Antibody side chains at the surface of MutT

The target is the 8-oxo-dGTP pyrophosphatase MutT from Cytophagales, a member of the NUDIX family. The site is a largely acidic surface formed by a loop and a neighboring helix, with several arginines among its other residues.

Target sequence: MMEELIPKLKARLKSGLPGDVAHQKMTPRLINGNRVRMKNSQTPRKGAVLVLLYQDADRWHFPLIQRPSYEGVHSGQMALPGGRMEPEDQNLIDTALRETHEEIGVPAANVEVLGQLSEFMVTASNHLVLPVVGYSPHKPSFTPDPREVAEVIRAPLDQLLNKDHLKEKEIEASGGFRLHSPYFELNDKVVWGATAMMLSEFVHILEDLT

The binder is an antibody Fv with this starting sequence: VH: QVQLQESGPGLVKPSETLSLTCTVSGFTKDNAKNHWVRQAPGKGLEWLGVIRPGAKTRYNTPFTSRLTISVDTSKNQFSLKLSSVTAADTAVYYCARKEGKGPIHWGQGTLVTVSS VL: EIVLTQSPDFQSVTPKEKVTITCRASQSVDEYLHWYQQKPDQSPKLLIKHATTLESGIPSRFSGSGSGTDFTLTINSLEAEDAATYYCQQYQARPDTFGQGTKLEIK

Here is the predicted structure of the unmutated complex.
């Protein structure tokens, strides 16, 4: 692991971002011919997520959350901590930090913001999501809120960067759609869809540092 | 078992400042939203404002020049100050607390009368 | 600011009847709407959160429906203890606003 990851990453995030070029690498494809839903909403809702980097035993990690199974839609799916912007948030960075604190108990004061990735449109739900990149100088203690979080996964960054952990399979999404999707296998969890597409951009950025 | 209790004077003279404190016990979250709501006798509910530590405080538009909401995390309290009161400010004042996406807890309410 | 208009303002109801109260928003609040019950000299009590979710401990005869601008609180088989004033509240945009209230009385 590079000893200077944080300064290099912070500097790199000020440069041009790959955006859709990176997102396309992890885009799912429809298998059956279910009707394509029209995406005609005009004003998307705004949200933010956090990629929170920290070290544990000289390995870099970031938390992912597993959503509770009782929600029905995207039940049990892996996500970055985050959520919808609220009126009291000063900006979308504050949204990412607030939601991370609410969901897994990491206070905003413990996070150094390094920058952001490209805004990501989740067309199925009409949400525009800002991925924020942050750093915790100390291994965080997670206190998950069980109403929002079934499990917190400490995802190793080296697995995200390892091509042996990039796989493909058929996935059944909400509404009965069958998809052929690439995914990241992180601590034996399947990370696909919007989360994987945003992490694909992060992988591209990290690969630029070497 | 979160509990909220309003405290402060029940009588305030016109043109003076109404000052109330809400004491919170039994809570489990550090970053909850703390609201003030009032209800004039025989009238509906009126939202006054909200504070979350570290975030922008928001006030209902008619009150922006007269209202201050604050929090004292060391005492588990949040407060309301309403300056230049008139008889129109006579109401039951409620504090309320929303813990993330969890439940909303309400205080018992305290009647404040503005009278000479 | 988002105005919430409730209907009716007042209703006198026989026990066991089905009661429907509506709340219409002046602009979309998505699902960010709560329903409260308030009895005389008491604090508001949350019944329905997020338009449709029944709050823990609330009897199943209460239900909420709707999204966007049009919302409904339904009481299936009214009980005598349901005599109260009911308010909708939107929390999509600050300032939060409440409907003017619907008073239910038992005949």
């Amino acid at each position: 692991m590079m000893e200077e990851l944080i300064p290099k990453l912070k500097a790199r995030l000020k440069s041009g971002l790959p955006g859709d070029v990176a997102h396309q690498k992890m885009t799912p494809r429809l298998i059956n011919g279910n009707r394509v839903r029209m995406k005609n909403s005009q004003t998307p809702r705004k949200g933010a997520v956090l990629v929170l980097l920290y070290q544990d035993a000289d390995r870099w990690h970031f938390p992912l959350i597993q959503r509770p199974s009782y929600e029905g839609v995207h039940s049990g799916q892996m996500a970055l901590p985050g959520g919808r912007m609220e009126p009291e948030d000063q900006n979308l960075i504050d949204t990412a930090l607030r939601e991370t604190h609410e969901e897994i108990g990491v206070p905003a004061a413990n996070v150094e913001v390094l920058g952001q990735l490209s805004e990501f449109m989740v067309t199925a739900s009409n949400h525009l999501v800002l991925p924020v990149v942050g750093y915790s100088p100390h291994k965080p203690s997670f206190t998950p809120d069980p109403r929002e979080v079934a499990e917190v996964i400490r995802a190793p960054l080296d697995q995200l960067l390892n091509k042996d952990h990039l796989k493909e399979k058929e996935i059944e999404a909400s509404g009965g759609f069958r998809l052929h999707s690439p995914y990241f296998e992180l601590n034996d969890k399947v990370v696909w869809g919007a989360t994987a597409m945003m992490l694909s951009e992060f992988v591209h950025i990290l690969e630029d540092l070497t | 078992q979160v509990q909220l209790q309003e405290s402060g004077p029940g009588l305030v003279k016109p043109s003076e400042t109404l000052s109330l404190t809400c004491t919170v016990s039994g809570f489990t979250k550090d970053n909850a939203k703390n609201h003030w709501v009032r209800q004039a006798p025989g009238k509906g509910l009126e939202w006054l404002g909200v504070i979350r530590p570290g975030a922008k405080t928001r006030y209902n538009t008619p009150f922006t020049s007269r209202l201050t909401i604050s929090v004292d995390t060391s005492k588990n309290q949040f407060s309301l100050k309403l300056s230049s009161v008139t008889a129109a400010d006579t109401a039951v004042y409620y504090c309320a607390r929303k813990e993330g996406k969890g439940p909303i807890h309400w205080g018992q309410g305290t009647l404040v009368t503005v009278s000479s | 600011e988002i105005v919430l208009t409730q209907s009716p303002d007042f209703q006198s109801v026989t026990p066991k009847e089905k009661v429907t109260i509506t709340c219409r928003a002046s602009q979309s609040v998505d699902e960010y709407l709560h329903w409260y019950q308030q009895k005389p000299d008491q604090s508001p009590k949350l019944l329905i959160k997020h338009a449709t979710t029944l709050e823990s401990g609330i009897p199943s005869r209460f239900s909420g429906s709707g999204s966007g601008t049009d919302f409904t609180l339904t009481i299936n088989s009214l009980e005598a203890e349901d005599a109260a004033t009911y308010y909708c509240q939107q929390y999509q945009a600050r300032p939060d606003t409440f409907g003017q209230g619907t008073k239910l009385e038992i005949k």

Binder residues are labeled VH or VL and numbered sequentially along each chain. All structures and outcomes here are computed predictions, untested by experiment. Each candidate makes one replacement in the working design, the best so far, and only improvements are carried forward.

The first candidate is VH R52D, in CDR-H2. The arginine forms salt bridges with target D89 and D94 and lies against R98. Predicted affinity drops sharply. The variant cannot be placed reliably on the target, plausibly because a negative charge now faces an acidic patch.

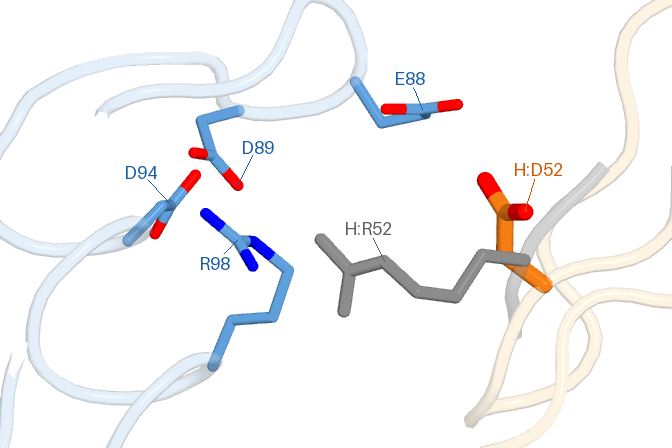
VH R52D, with the old side chain in gray, the new one in orange, and target E88, D89, D94 and R98 in blue. The close-ups each come from a single predicted structure, whose polar contacts are dashed; the discussion ignores those that don't recur across predictions.

VL R94W replaces a CDR-L3 arginine that rests on target P87 and E88 and pairs with the latter's charge. The change greatly hurts predicted binding. No dependable pose emerges, so the lost salt bridge and the bulky ring are only possible causes.

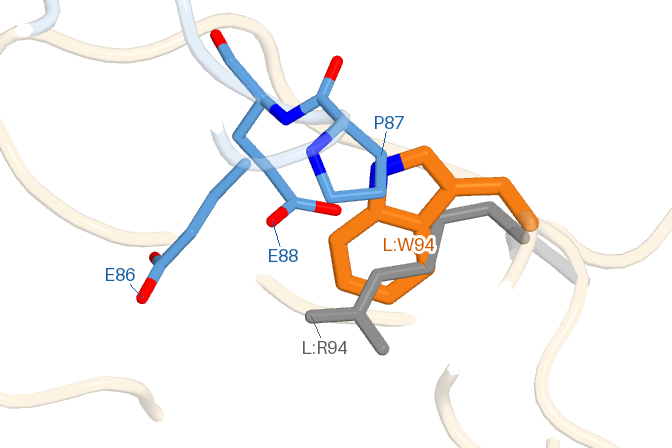
VL R94W laid onto the earlier design's pose, with target E86, P87 and E88.

In CDR-H3, VH G100 only grazes target E102. When the binder is modified through VH G100M, its computed affinity falls steeply. The new binding geometry is uncertain, but the loop may need glycine's small size or backbone freedom.

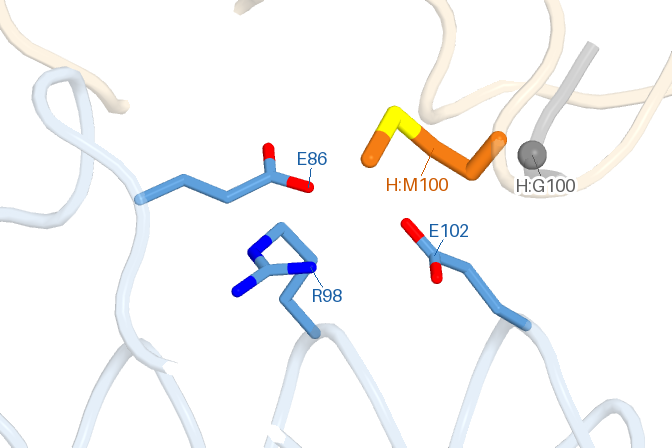
VH G100M with target E86, R98 and E102.

VL Y32, in CDR-L1, lies against target R84 and hydrogen bonds to it. With VL Y32R, the binder is predicted to rank above the working design, and the replacement is kept. The arginine hydrogen bonds to the backbone of target M85, and VL E31 gains a salt bridge to R84. These gains seem to outweigh both the new positive charge near R84 and a lost contact between VH V50 and target E88.

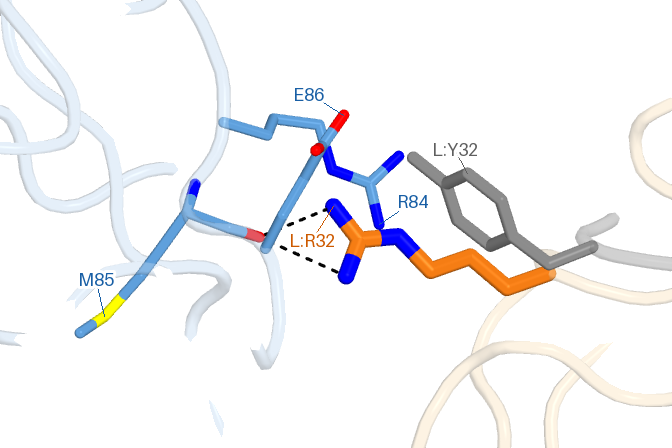
VL Y32R with target R84, M85 and E86.

VH R52 now pairs with target D89 and still lies against R98. In this model, VH R52L appears to leave the binder worse at binding. Leucine settles against target E88, but the D89 salt bridge is gone, and VH R58 and VL R94 lose contacts with target P87. In this setting, the new packing apparently does not repay those losses.

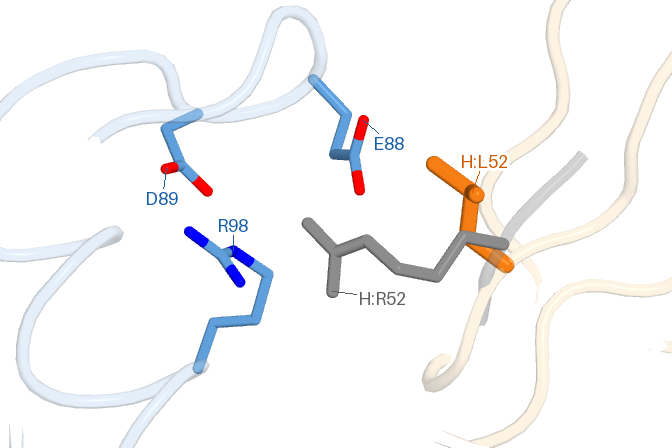
VH R52L with target E88, D89 and R98.

VH A55N replaces a CDR-H2 alanine that touches target E88. Predicted affinity is about level, and alanine stays. Asparagine makes no lasting contact, while VH R52 leaves target D89 and R98 for the E88 backbone and VH K33 pairs with E88. The gains and losses may cancel.

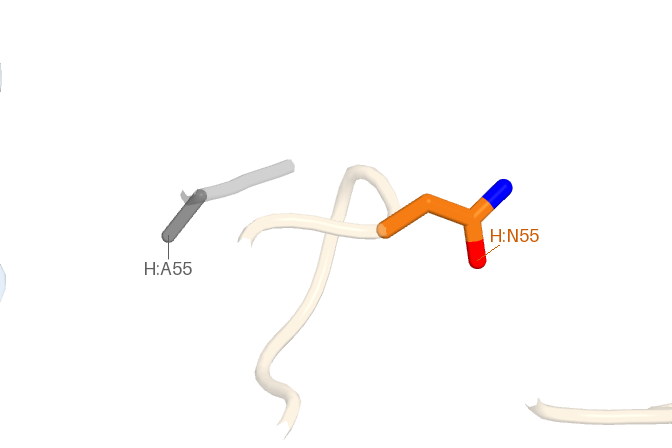
VH A55N, with the old binder laid onto the new pose and no target residue near enough to draw.

VL D30I replaces a CDR-L1 aspartate that forms a salt bridge with target R45. The change hurts modelled binding. Isoleucine still touches R45, which suggests that nonpolar contact is a poor substitute for charge pairing here.

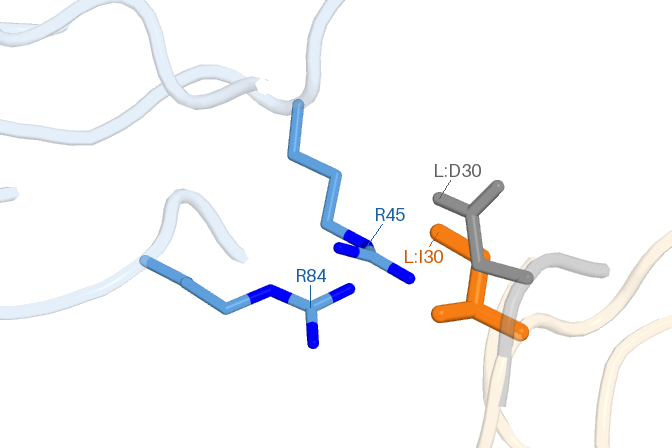
VL D30I with target R45 and R84.

VH K101, in CDR-H3, pairs with target E99 and rests against E148. Through VH K101E its charge is reversed, and expected affinity falls a long way. Glutamate keeps the E148 contact but loses the salt bridge and sits near target E86, so attraction has probably become repulsion.

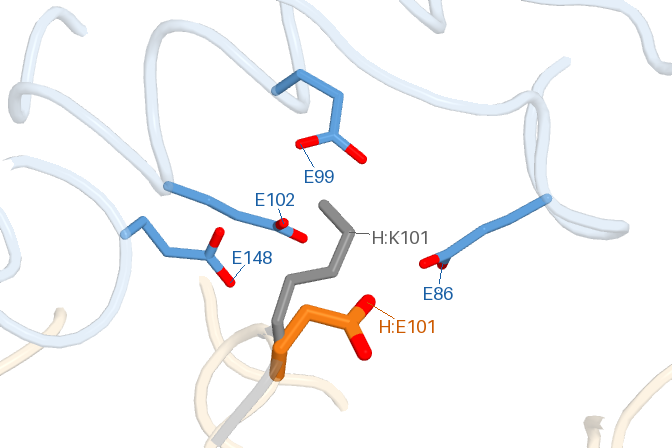
VH K101E with target E86, E99, E102 and E148.

VL D96, in CDR-L3, has no consistent contact with the target. With VL D96L, the binder is predicted to rank far above the working design, and it takes that design's place. Leucine only brushes target P87 and E88, but contacts shift around it. VH K33 pairs with E88, VH R58 hydrogen bonds to Q90, and VL R32 settles against R84. Meanwhile, VL R94 loses its E88 salt bridge, VH A55 its E88 contact, and VH R58 its bond to P87. The benefit may come mostly from removing a negative charge near the target's acidic loop.

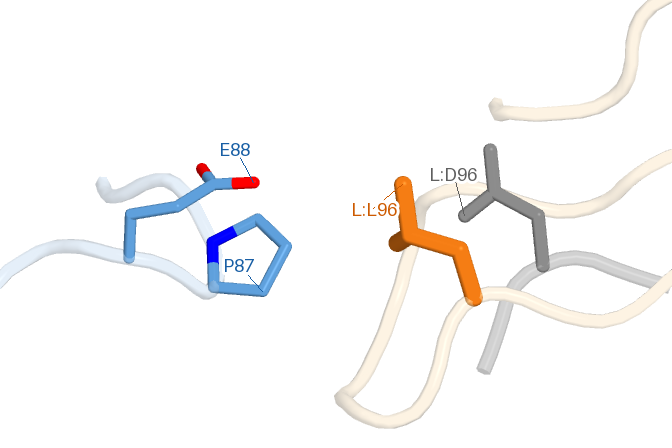
VL D96L with target P87 and E88.

VH K33, in CDR-H1, now forms salt bridges with target E86 and E88 and lies along the latter. In this model, VH K33G appears to leave the binder much worse at binding. Glycine holds no contact of its own. VL R32 and VH R52 take up the two glutamates, but apparently cannot stand in for the lysine.

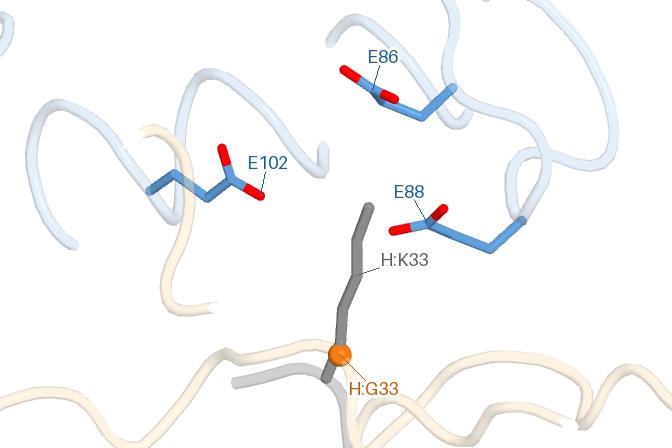
VH K33G with target E86, E88 and E102.

VH R58T replaces a CDR-H2 arginine that lies against target E88 and hydrogen bonds to its backbone and to Q90. Predicted affinity goes down. Threonine touches and hydrogen bonds to E88 but misses Q90, and VH K33 trades target E88 for E102. The short, branched side chain may support the arrangement around E88 less well.

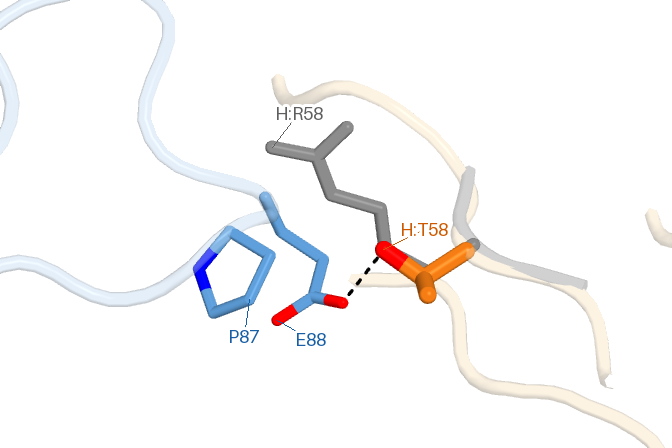
VH R58T, with the old binder laid onto the new pose, beside target P87 and E88.

VH R58L replaces the same arginine, with its contacts to target E88 and Q90. The change is roughly neutral for predicted binding, so arginine remains. Leucine lies against E88 without either hydrogen bond. Taken with the threonine result, this suggests that packing from a longer side chain matters more here than hydrogen bonding.

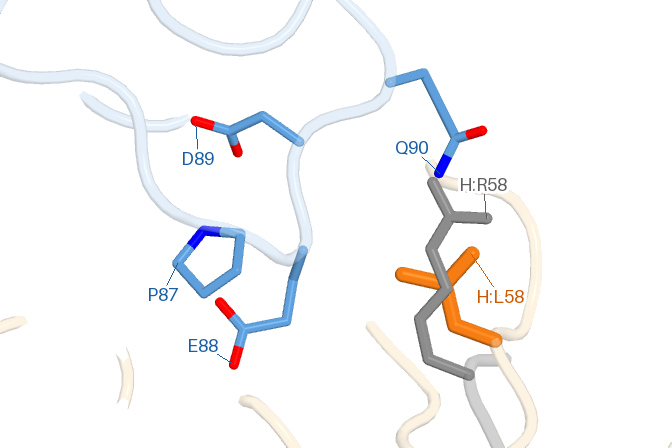
VH R58L with target P87, E88, D89 and Q90.

In the current working design, VH R52 pairs with target D89 and D94 and lies against the like-charged R98. The binder is again modified through VH R52L, and its computed affinity rises, so the replacement is kept. Leucine rests on target E88, while VH R58 loses its bond to Q90. The only sequence difference from the earlier, unfavorable attempt is VL D96L. With that acid gone, the binder may be able to spare a positive charge and profit from ending the repulsion with R98.

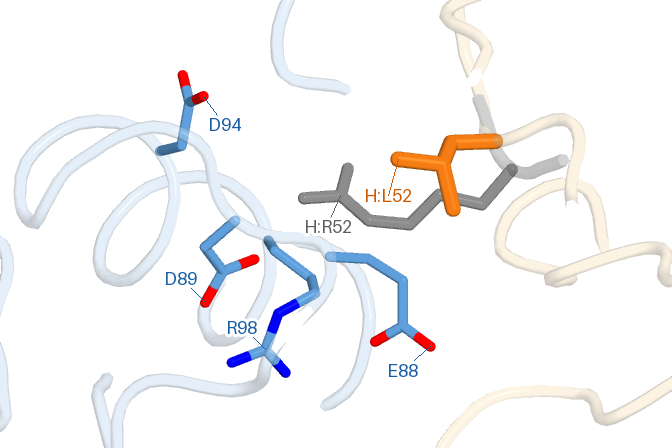
VH R52L with target E88, D89, D94 and R98.

VH L52 now has target E88 as its partner. With VH L52D, the binder is expected to rank far below the working design. Aspartate scarcely reaches E88, VH K33 no longer lies along that residue, and VH K101 loses a salt bridge to target E86. As in the first candidate, an acid at this position is probably repelled by the target's carboxylates.

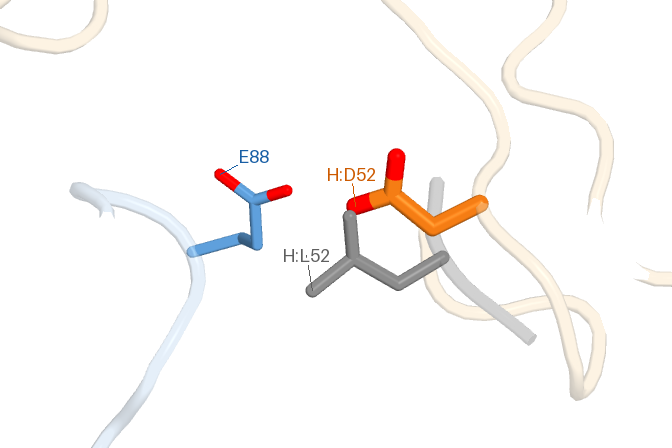
VH L52D with target E88.

VH L52Y exchanges the same leucine, resting on target E88, for an aromatic residue. In this model, it appears to leave the binder far worse at binding. Tyrosine also touches E88, but VH K33 loses its E86 salt bridge and E88 packing and pairs with E102, which VH N31 no longer touches. The larger ring may disturb its neighbors.

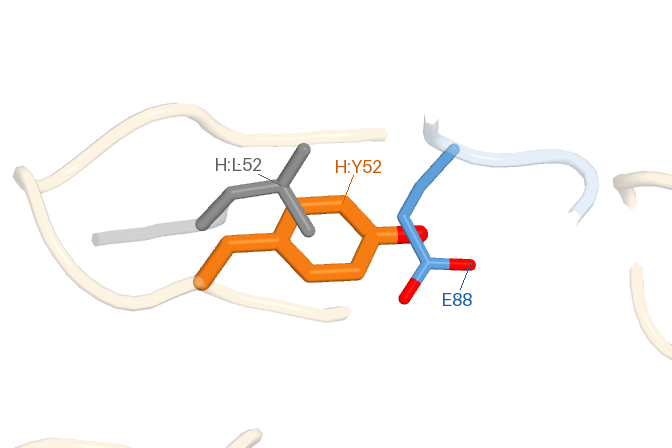
VH L52Y with target E88.

VH K56R replaces a CDR-H2 lysine that just reaches target D94. Predicted affinity is essentially flat, and lysine stays. Arginine forms a salt bridge with D94, and the contacts do not explain why this brings no gain.

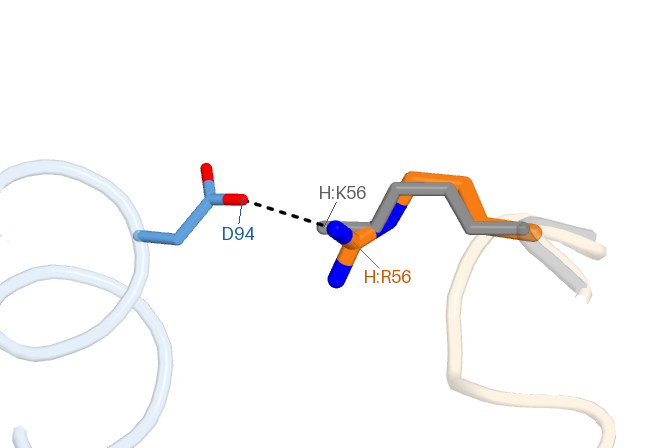
VH K56R with target D94.

The best design overall combines VL Y32R, VL D96L and VH R52L. It is predicted to bind far better than the start, and its interface is modelled with confidence.

Final sequence: VH: QVQLQESGPGLVKPSETLSLTCTVSGFTKDNAKNHWVRQAPGKGLEWLGVILPGAKTRYNTPFTSRLTISVDTSKNQFSLKLSSVTAADTAVYYCARKEGKGPIHWGQGTLVTVSS VL: EIVLTQSPDFQSVTPKEKVTITCRASQSVDERLHWYQQKPDQSPKLLIKHATTLESGIPSRFSGSGSGTDFTLTINSLEAEDAATYYCQQYQARPLTFGQGTKLEIK

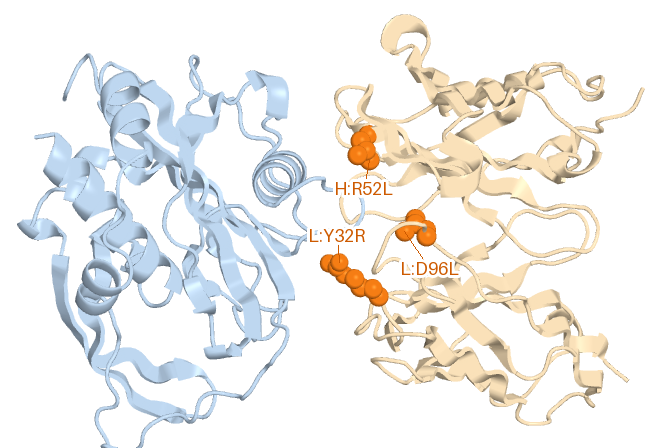
The whole final complex, with the target in pale blue, the binder in pale orange, and side chains that differ from the start as orange spheres.

Against this target, the predictions favor lysines at VH 33 and VH 101, which between them pair with target E86, E88, E99 and E102. Acids belong opposite the basic edge of the site, where VL D30 meets target R45 and R84 and VL E31 also meets R84. Arginine is favored at VL 32 and VL 94, where it hydrogen bonds to the backbone of target M85 and P87, respectively.

Around target E88, the predictions favor moderate aliphatic bulk: leucine at VL 96, leucine at VH 52 once VL L96 is present, and arginine or leucine over threonine at VH 58. They disfavor acids at VH 52, VH 101 and VL 96, the large aromatics tried at VH 52 and VL 94, removal of the charge at VH 33 or VL 30, and a long side chain in place of VH G100.